# Side-chain replacements in a minibinder against a MinD/ParA family protein

A surface that mixes hydrophobic and charged side chains poses a chemical problem: a binder must shield the greasy parts from water without leaving buried charges unpaired. A 77-residue helical minibinder faced such a site on a MinD/ParA family protein from Phycisphaerae. The structures and binding effects described here, however plausible, were computed rather than measured.

Target sequence: MTVLFDQATQLRTMVERSLPPSNGAPKPTPEDAAPGKERVGASVIAITSGKGGVGKSNIAVNLAIQFAAAGRDVVLLDADLGLANADVLCNINLSSNLSHVIARKKELHEVLVPGPGGFRLIGGASGLARMADLTDMDRQRLVDSLGQLEMQTDIILIDTGAGISPNVLSFTRCADHVLVVTTPEPTAITDAYAVIKVVSKDNQSRRLSLLVNQAQSSAEAKVVFDRIAKVAKQFLNVTVLDGGWLPADEQVPLAVRKRQPFVLGSPRCAASQSIAKLAMRLEQGVGGKLGQDGFFNRMSRWFRR

Starting binder: SHPHLEIADIIDEIGKTMAYILLVYPDRVDPKDIEALWKESSEVFEAYINGEIGFEEAMRRFNDILRRAREILRKAQ

Structure prediction before any mutation:
Amino acid sequence: MTVLFDQATQLRTMVERSLPPSNGAPKPTPEDAAPGKERVGASVIAITSGKGGVGKSNIAVNLAIQFAAAGRDVVLLDADLGLANADVLCNINLSSNLSHVIARKKELHEVLVPGPGGFRLIGGASGLARMADLTDMDRQRLVDSLGQLEMQTDIILIDTGAGISPNVLSFTRCADHVLVVTTPEPTAITDAYAVIKVVSKDNQSRRLSLLVNQAQSSAEAKVVFDRIAKVAKQFLNVTVLDGGWLPADEQVPLAVRKRQPFVLGSPRCAASQSIAKLAMRLEQGVGGKLGQDGFFNRMSRWFRR
Amino acid sequence: SHPHLEIADIIDEIGKTMAYILLVYPDRVDPKDIEALWKESSEVFEAYINGEIGFEEAMRRFNDILRRAREILRKAQ
Repeated sequence: MTVLFDQATQLRTMVERSLPPSNGAPKPTPEDAAPGKERVGASVIAITSGKGGVGKSNIAVNLAIQFAAAGRDVVLLDADLGLANADVLCNINLSSNLSHVIARKKELHEVLVPGPGGFRLIGGASGLARMADLTDMDRQRLVDSLGQLEMQTDIILIDTGAGISPNVLSFTRCADHVLVVTTPEPTAITDAYAVIKVVSKDNQSRRLSLLVNQAQSSAEAKVVFDRIAKVAKQFLNVTVLDGGWLPADEQVPLAVRKRQPFVLGSPRCAASQSIAKLAMRLEQGVGGKLGQDGFFNRMSRWFRR
Repeated sequence: SHPHLEIADIIDEIGKTMAYILLVYPDRVDPKDIEALWKESSEVFEAYINGEIGFEEAMRRFNDILRRAREILRKAQ
């Protein structure tokens, strides 16, 4: 039996095939992705959510620290326009960010800031959408700089904005793995499903994991995961991977008030142990690449259109 | 608008309504009622794509399914 998502897609595809080809848009060519020397680039994980207030940025920061503690070279791109960003959570003073690099006011190395626990941070990565406004020469210069960073890095974590805006989709579309963060709150559940639906439209084989944050028990977390995974499989034919869960842990808000990530300030608390398990689950997927070219080359092609 | 696009849109709305019921109110509905609507929607789609029914009959049957899905939602709220 064909799922409803597939039926609607089939009808739309039939209409598209009966229309004239669109004018003026060059197709991406193999030369844009053609291999020269084999590149060993970073594994890219986009961390997203259906709504704000689910703890996404805090999870991103603490996950970066766990990967760095495991000896990985980690860069966290802060692409969230919210107020509780990685710099606030880590008590870092950011005087410049990626927008200054795009505006050619700074070099990339000047905006790469040491984070606590051994990761490096770049703020203002939501500004990558402005690649569409650059000349071809300036865009290529930016992509080359970011590509060099990618080749020197094991893991790039991207703290996206919440929701399904085009900017969020640009990161999740180009990433190797998408981690969706939700909570047991009903509106967070429905918004997480909406994100899964939109992210899975373009590539049904992309790795999607769900993390249930602020659960009161493993049983509550399992109910939330099973509900979303069942509906996603039934209506979208999408397999959602189990990212695990974090308890509602009082050490988490205390760490936020102290501006010290909880994996550093309270390494044995339940939330910290859960982040370590999440890092291990994501490590099992590290090494899967969407293509031969790098993440930033894929983003550049996305924004050219 | 092309008839296939209108059919695709109502299929999407039916799927959205049924998914919302199961995500938000799973303990207030019999999942067999949702499964029955899903099977009926699939039968209408197969009849339409195979040419057994036309656009207007397909839309009539899909609108009835959507109305029934929305009634299940209303009763669960």

Each mutant was made from, and compared with, the reference, meaning the best design up to that point.

## Glutamine in place of Asp9

The binder with glutamine in place of Asp9 was predicted to bind about as well as the reference. Asp9, in the binder's first helix, formed a salt bridge with target Arg12, which glutamine only grazed. That bridge therefore seemed to contribute little. Asp9 stayed.

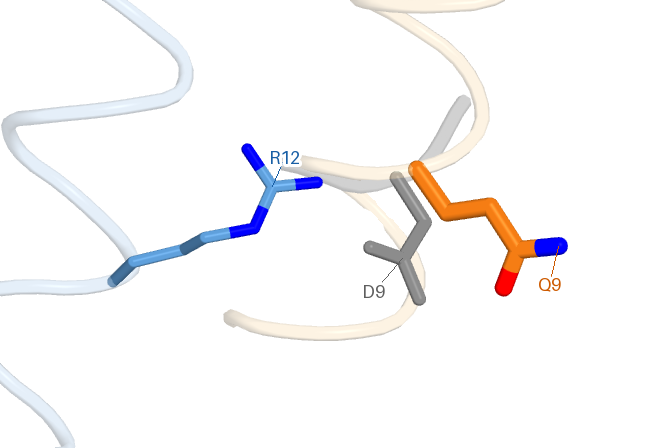
Glutamine (orange) in place of binder Asp9 (gray), with target Arg12 (blue). Dashes in these pictures mark polar contacts in a single prediction; only those that persist from model to model count as bonds in the text.

## Valine in place of Leu5, phenylalanine in place of Leu23

Valine in place of Leu5, with phenylalanine in place of Leu23, greatly reduced predicted binding. Both leucines lay in the first helix. Leu5 rested against target Arg12 and Val15, while Leu23 nestled among target Ile189, Tyr193, Arg227, Ile228 and Val231 and made a backbone hydrogen bond to Arg227. The mutant could not be placed reliably on the target and was dropped. A ring may have overfilled the space around Leu23, but either replacement could have been responsible.

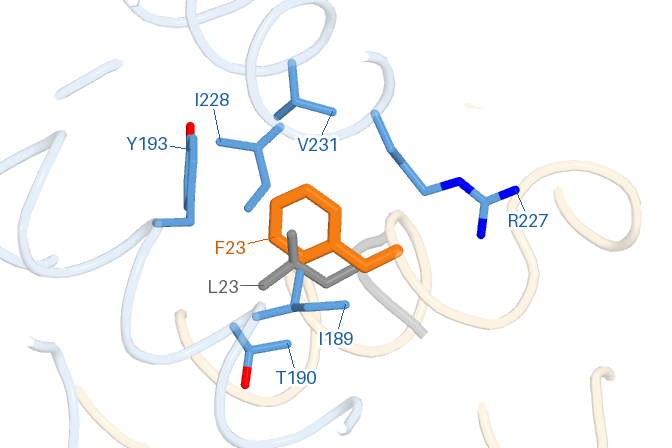
Phenylalanine in place of Leu23, with target Ile189, Thr190, Tyr193, Arg227, Ile228 and Val231.

## Phenylalanine in place of His2, tyrosine in place of Asp12

With phenylalanine in place of His2 and tyrosine in place of Asp12, the complex was expected to be far less stable. His2, in the opening loop, had touched target Val15, and Asp12, in the first helix, had paired with target Arg12. No trustworthy binding arrangement emerged. Trading an acid for a bulky ring was a plausible cause, though never tested alone. Neither replacement was kept.

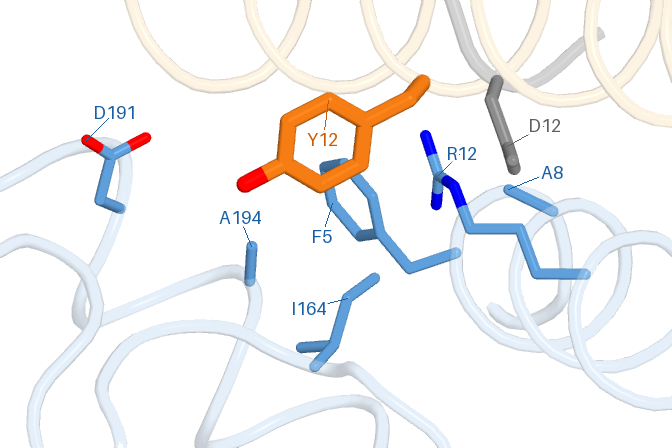
Tyrosine in place of Asp12, with target residues including Phe5, Ala8 and Arg12.

## Aspartate in place of Lys16

Applied to the reference, aspartate in place of Lys16 favored predicted binding. The lysine, in the first helix, had no lasting partner, whereas aspartate formed a salt bridge with target Lys197. Reversing the charge probably turned an unhelpful neighbor into an attractive one. This mutant became the reference.

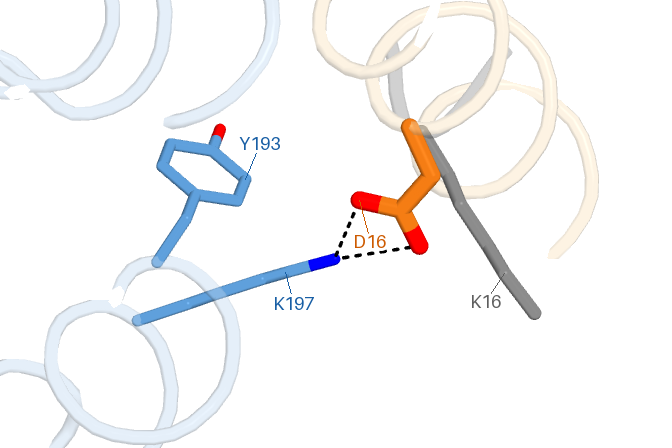
Aspartate in place of Lys16, with target Tyr193 and Lys197.

## Tryptophan in place of Ala19

Tryptophan in place of Ala19 was evaluated for binding, and the prediction was unfavorable. This first-helix alanine lay against target Tyr193 and Phe235. Tryptophan kept both contacts and reached target Thr190, but its bulk may have strained a close fit. Alanine was retained.

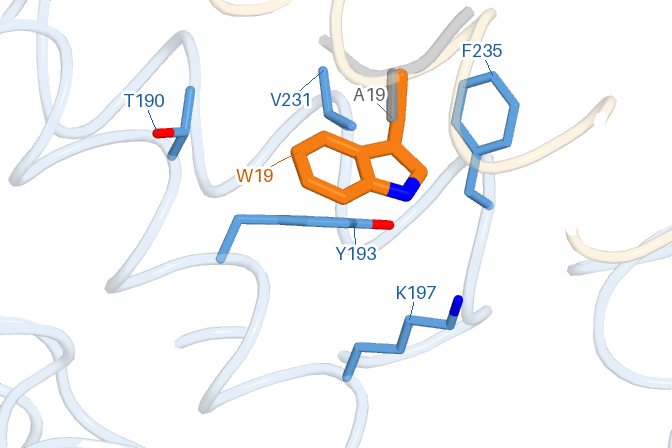
Tryptophan in place of Ala19, with target residues including Thr190, Tyr193 and Phe235.

## Glutamate in place of Asp9

The binder with glutamate in place of Asp9 was comparable to the reference in computed binding. The longer acid kept the charge but lost the salt bridge, scarcely meeting target Arg12. As with glutamine, the bridge appeared dispensable, and the reference stood.

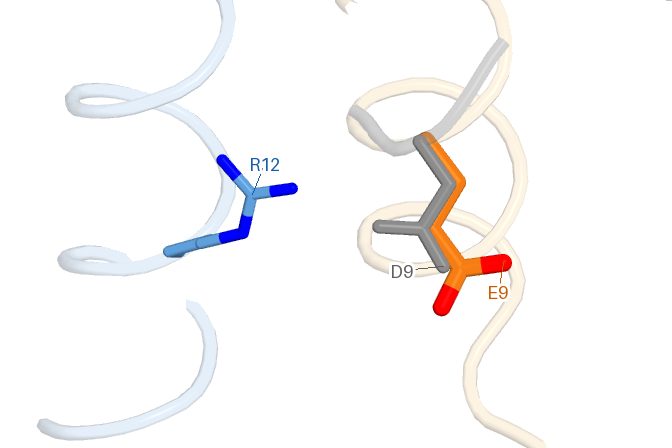
Glutamate in place of Asp9, with target Arg12.

## Asparagine in place of His2

Asparagine in place of His2 did essentially nothing to predicted binding. Both side chains leaned on target Val15, suggesting that this loop contact needed no ring. Histidine stayed.

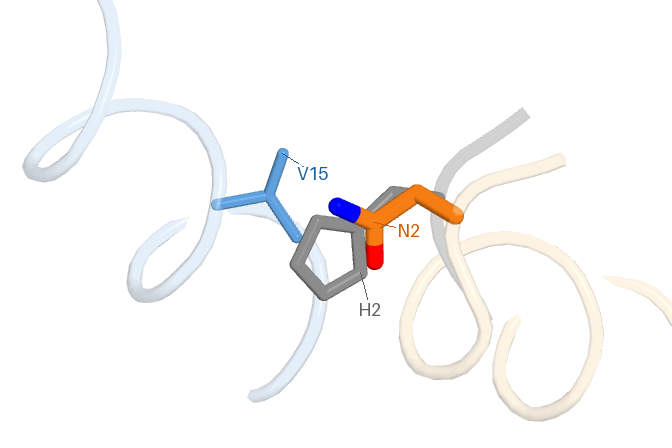
Asparagine in place of His2, with target Val15.

## Histidine in place of Tyr20

With histidine in place of Tyr20, the modelled complex was about as stable as before. Tyrosine, in the first helix, lay against target Thr190, which the smaller ring only brushed. That contact apparently mattered little, and the replacement was not adopted.

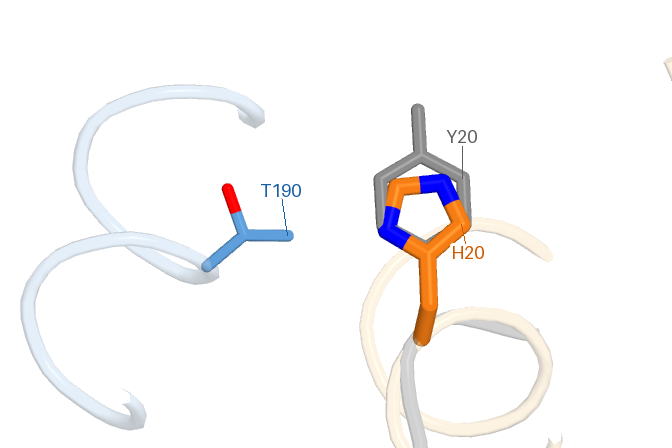
Histidine in place of Tyr20, with target Thr190.

## Leucine in place of Met18, lysine in place of Arg60

Together, leucine in place of Met18 and lysine in place of Arg60 favored predicted binding. Leucine, in the first helix, touched target Phe235 as methionine had, while position 60, in the third helix, had no steady target contact in either form. Binder Ile11 gained a contact with target Ala8, and binder Trp38 lost one with target Val3. The less flexible leucine may have settled the packing, but neither replacement could be credited alone. Both entered the reference.

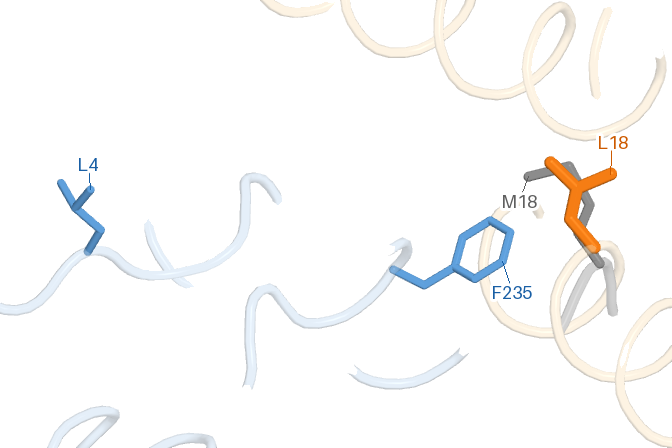
Leucine in place of Met18, with target Leu4 and Phe235.

## Leucine in place of Ala19

For leucine in place of Ala19, the binding prediction was strongly unfavorable. Leucine added target Phe5 and Val231 to alanine's partners, and binder Val24 and Trp38 also gained contacts, but binder Leu18 lost target Phe235. Extra bulk may have wedged the interface into a poorer arrangement, although size alone did not explain a larger penalty than tryptophan's. The mutant was discarded.

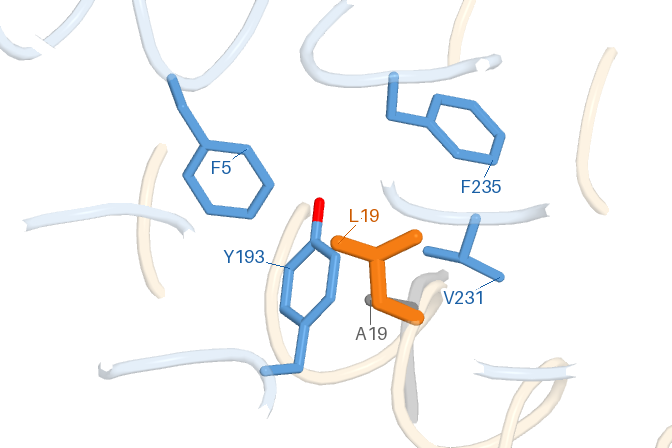
Leucine in place of Ala19, with target Phe5, Tyr193, Val231 and Phe235.

## Glutamate in place of Asp12, lysine in place of Arg67

The binder with glutamate in place of Asp12 and lysine in place of Arg67 roughly matched the reference in predicted binding. In this reference, Asp12 bridged to target Arg12 and Lys197 while lying near the like charge of target Asp6. Glutamate kept both bridges, avoided Asp6 and touched target Phe5, but binder Ile11 lost target Ala8. Position 67, in the third helix, had no lasting target partner either way. Preserving the acid probably explained the tolerance. Neither replacement was carried forward.

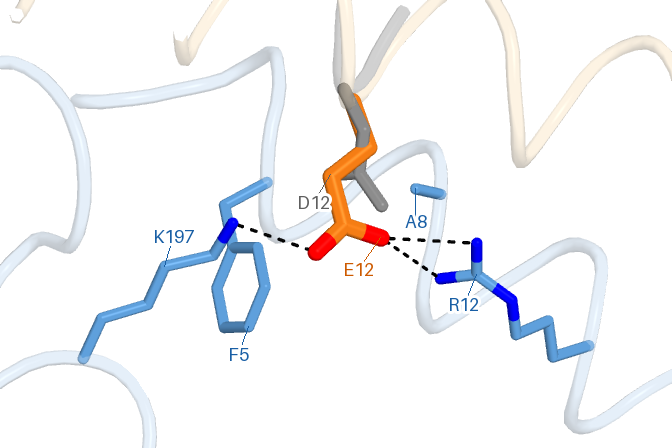
Glutamate in place of Asp12, with target Phe5, Ala8, Arg12 and Lys197.

## Proline in place of Ala8

Proline in place of binder Ala8 left computed binding essentially unchanged. It kept alanine's contacts with target Ala8, Leu11 and Arg12, while binder His4 lost target Leu11, Met14 and Val15. Proline lacks a backbone amide hydrogen and may have disturbed the start of the first helix, at little apparent cost. Alanine remained.

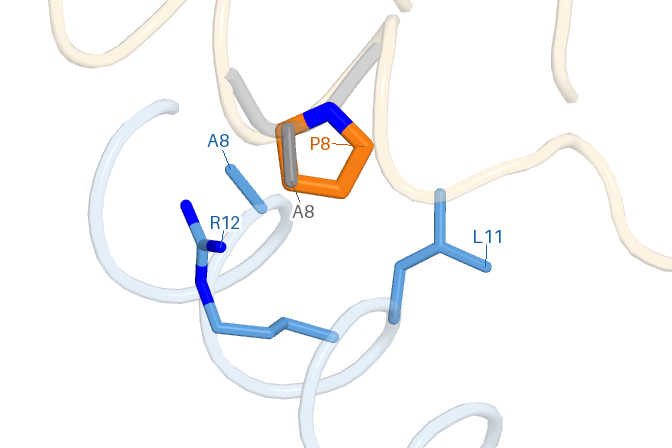
Proline in place of binder Ala8, with target Ala8, Leu11 and Arg12.

## Phenylalanine in place of Leu18

With phenylalanine in place of Leu18, the complex was predicted to be less stable. The ring reached target Leu4 as well as Phe235, but binder Ala19 lost Phe235 and binder Ile11 lost target Ala8. It seemed to gain its contact at its neighbors' expense, and leucine was kept.

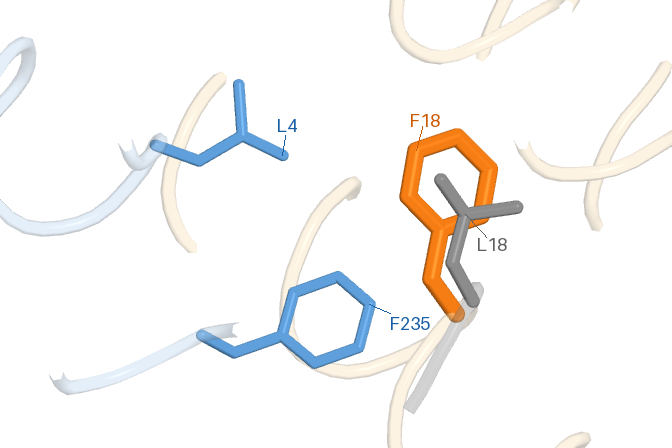
Phenylalanine in place of Leu18, with target Leu4 and Phe235.

## Serine in place of Ala19

Applied to the reference, serine in place of Ala19 was neutral for predicted binding. Serine preserved the contacts with target Tyr193 and Phe235, though binder Ile11 lost target Ala8. Set beside tryptophan and leucine, it suggested that smallness mattered more here than hydrophobicity. The reference was unchanged.

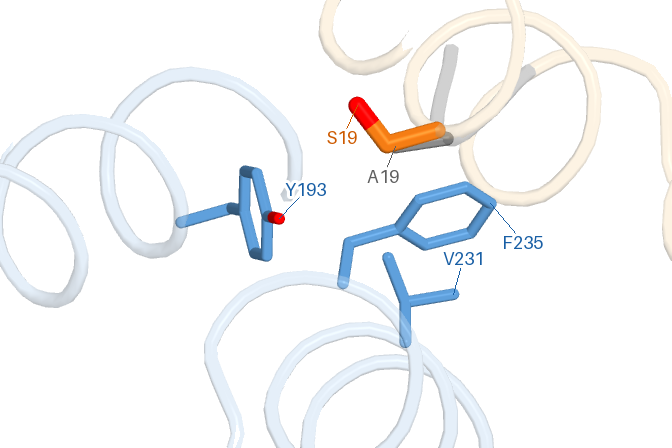
Serine in place of Ala19, with target Tyr193, Val231 and Phe235.

## Glutamate in place of Trp38

Glutamate in place of Trp38 received a favorable binding prediction. Tryptophan, in the second helix, had touched target Phe235 and hydrogen-bonded to the backbone of target Gln234. Glutamate also touched Phe235 and hydrogen-bonded to Gln234, and it reached target Leu4, while binder Ser42 gained target Met1. The slimmer side chain may have let this helix sit closer. This mutant became the reference.

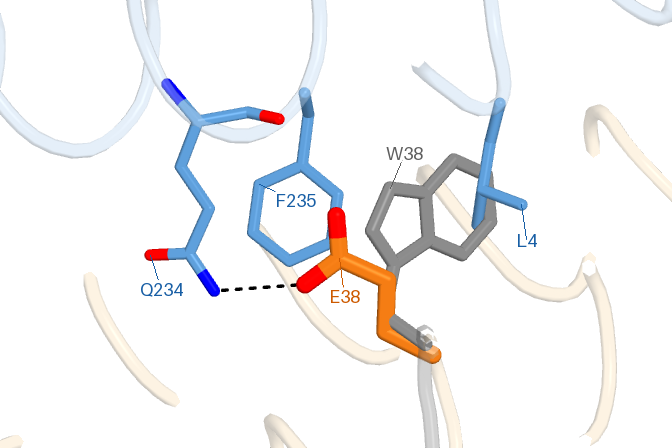
Glutamate in place of Trp38, with target Leu4, Gln234 and Phe235.

## Phenylalanine in place of Leu22

The binder with phenylalanine in place of Leu22 was predicted to bind more weakly than the reference. Both side chains met target Phe235 from the first helix, but binder Ser42 lost target Met1. The ring may have nudged the binder aside, though the contacts gave no clear explanation. Leucine stayed.

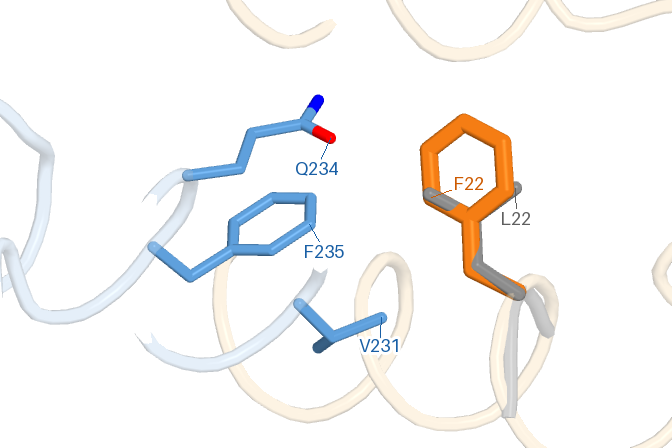
Phenylalanine in place of Leu22, with target Val231, Gln234 and Phe235.

## The final design and what the predictions favored

The best design carried Asp16, Leu18, Glu38 and Lys60. It was predicted to bind far better than the starting binder, through a confidently modelled interface.

Final binder: SHPHLEIADIIDEIGDTLAYILLVYPDRVDPKDIEALEKESSEVFEAYINGEIGFEEAMKRFNDILRRAREILRKAQ

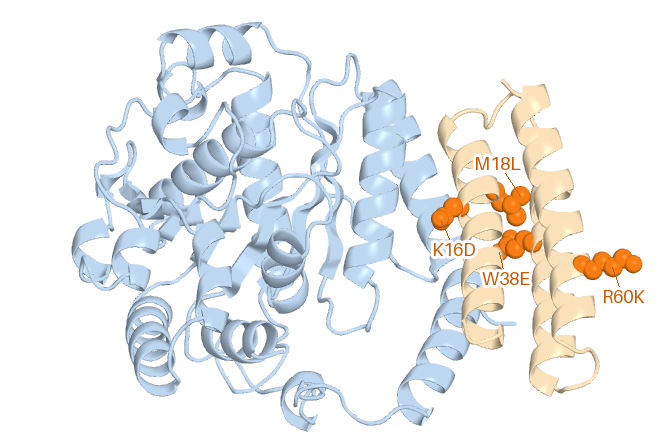
The final complex, with the target pale blue, the binder pale orange and the replaced side chains as orange spheres.

The predictions favored a binder that covered two largely hydrophobic patches. Binder Ile7, Ala8, Ile11, Phe45, Tyr48 and Ile49 lined the target helix bearing Leu11, though of these only Ala8 was varied. Binder Leu18, Ala19, Leu22 and Leu23 covered the region around target Tyr193 and Phe235. There the preference was for leucine at 18 and 22, a small residue at 19 and, less certainly, leucine at 23.

Among the binder's polar positions, the predictions favored acids at 12 and 16, facing target Arg12 and Lys197, and glutamate over tryptophan at 38. Positions 2, 9 and 20 tolerated the polar replacements tried. The choices to avoid were bulk at 19, phenylalanine at 18 or 22, and possibly rings at 12 or 23, which were tested only in pairs of replacements. Around target Phe235, fit appeared to matter more than extra contacts.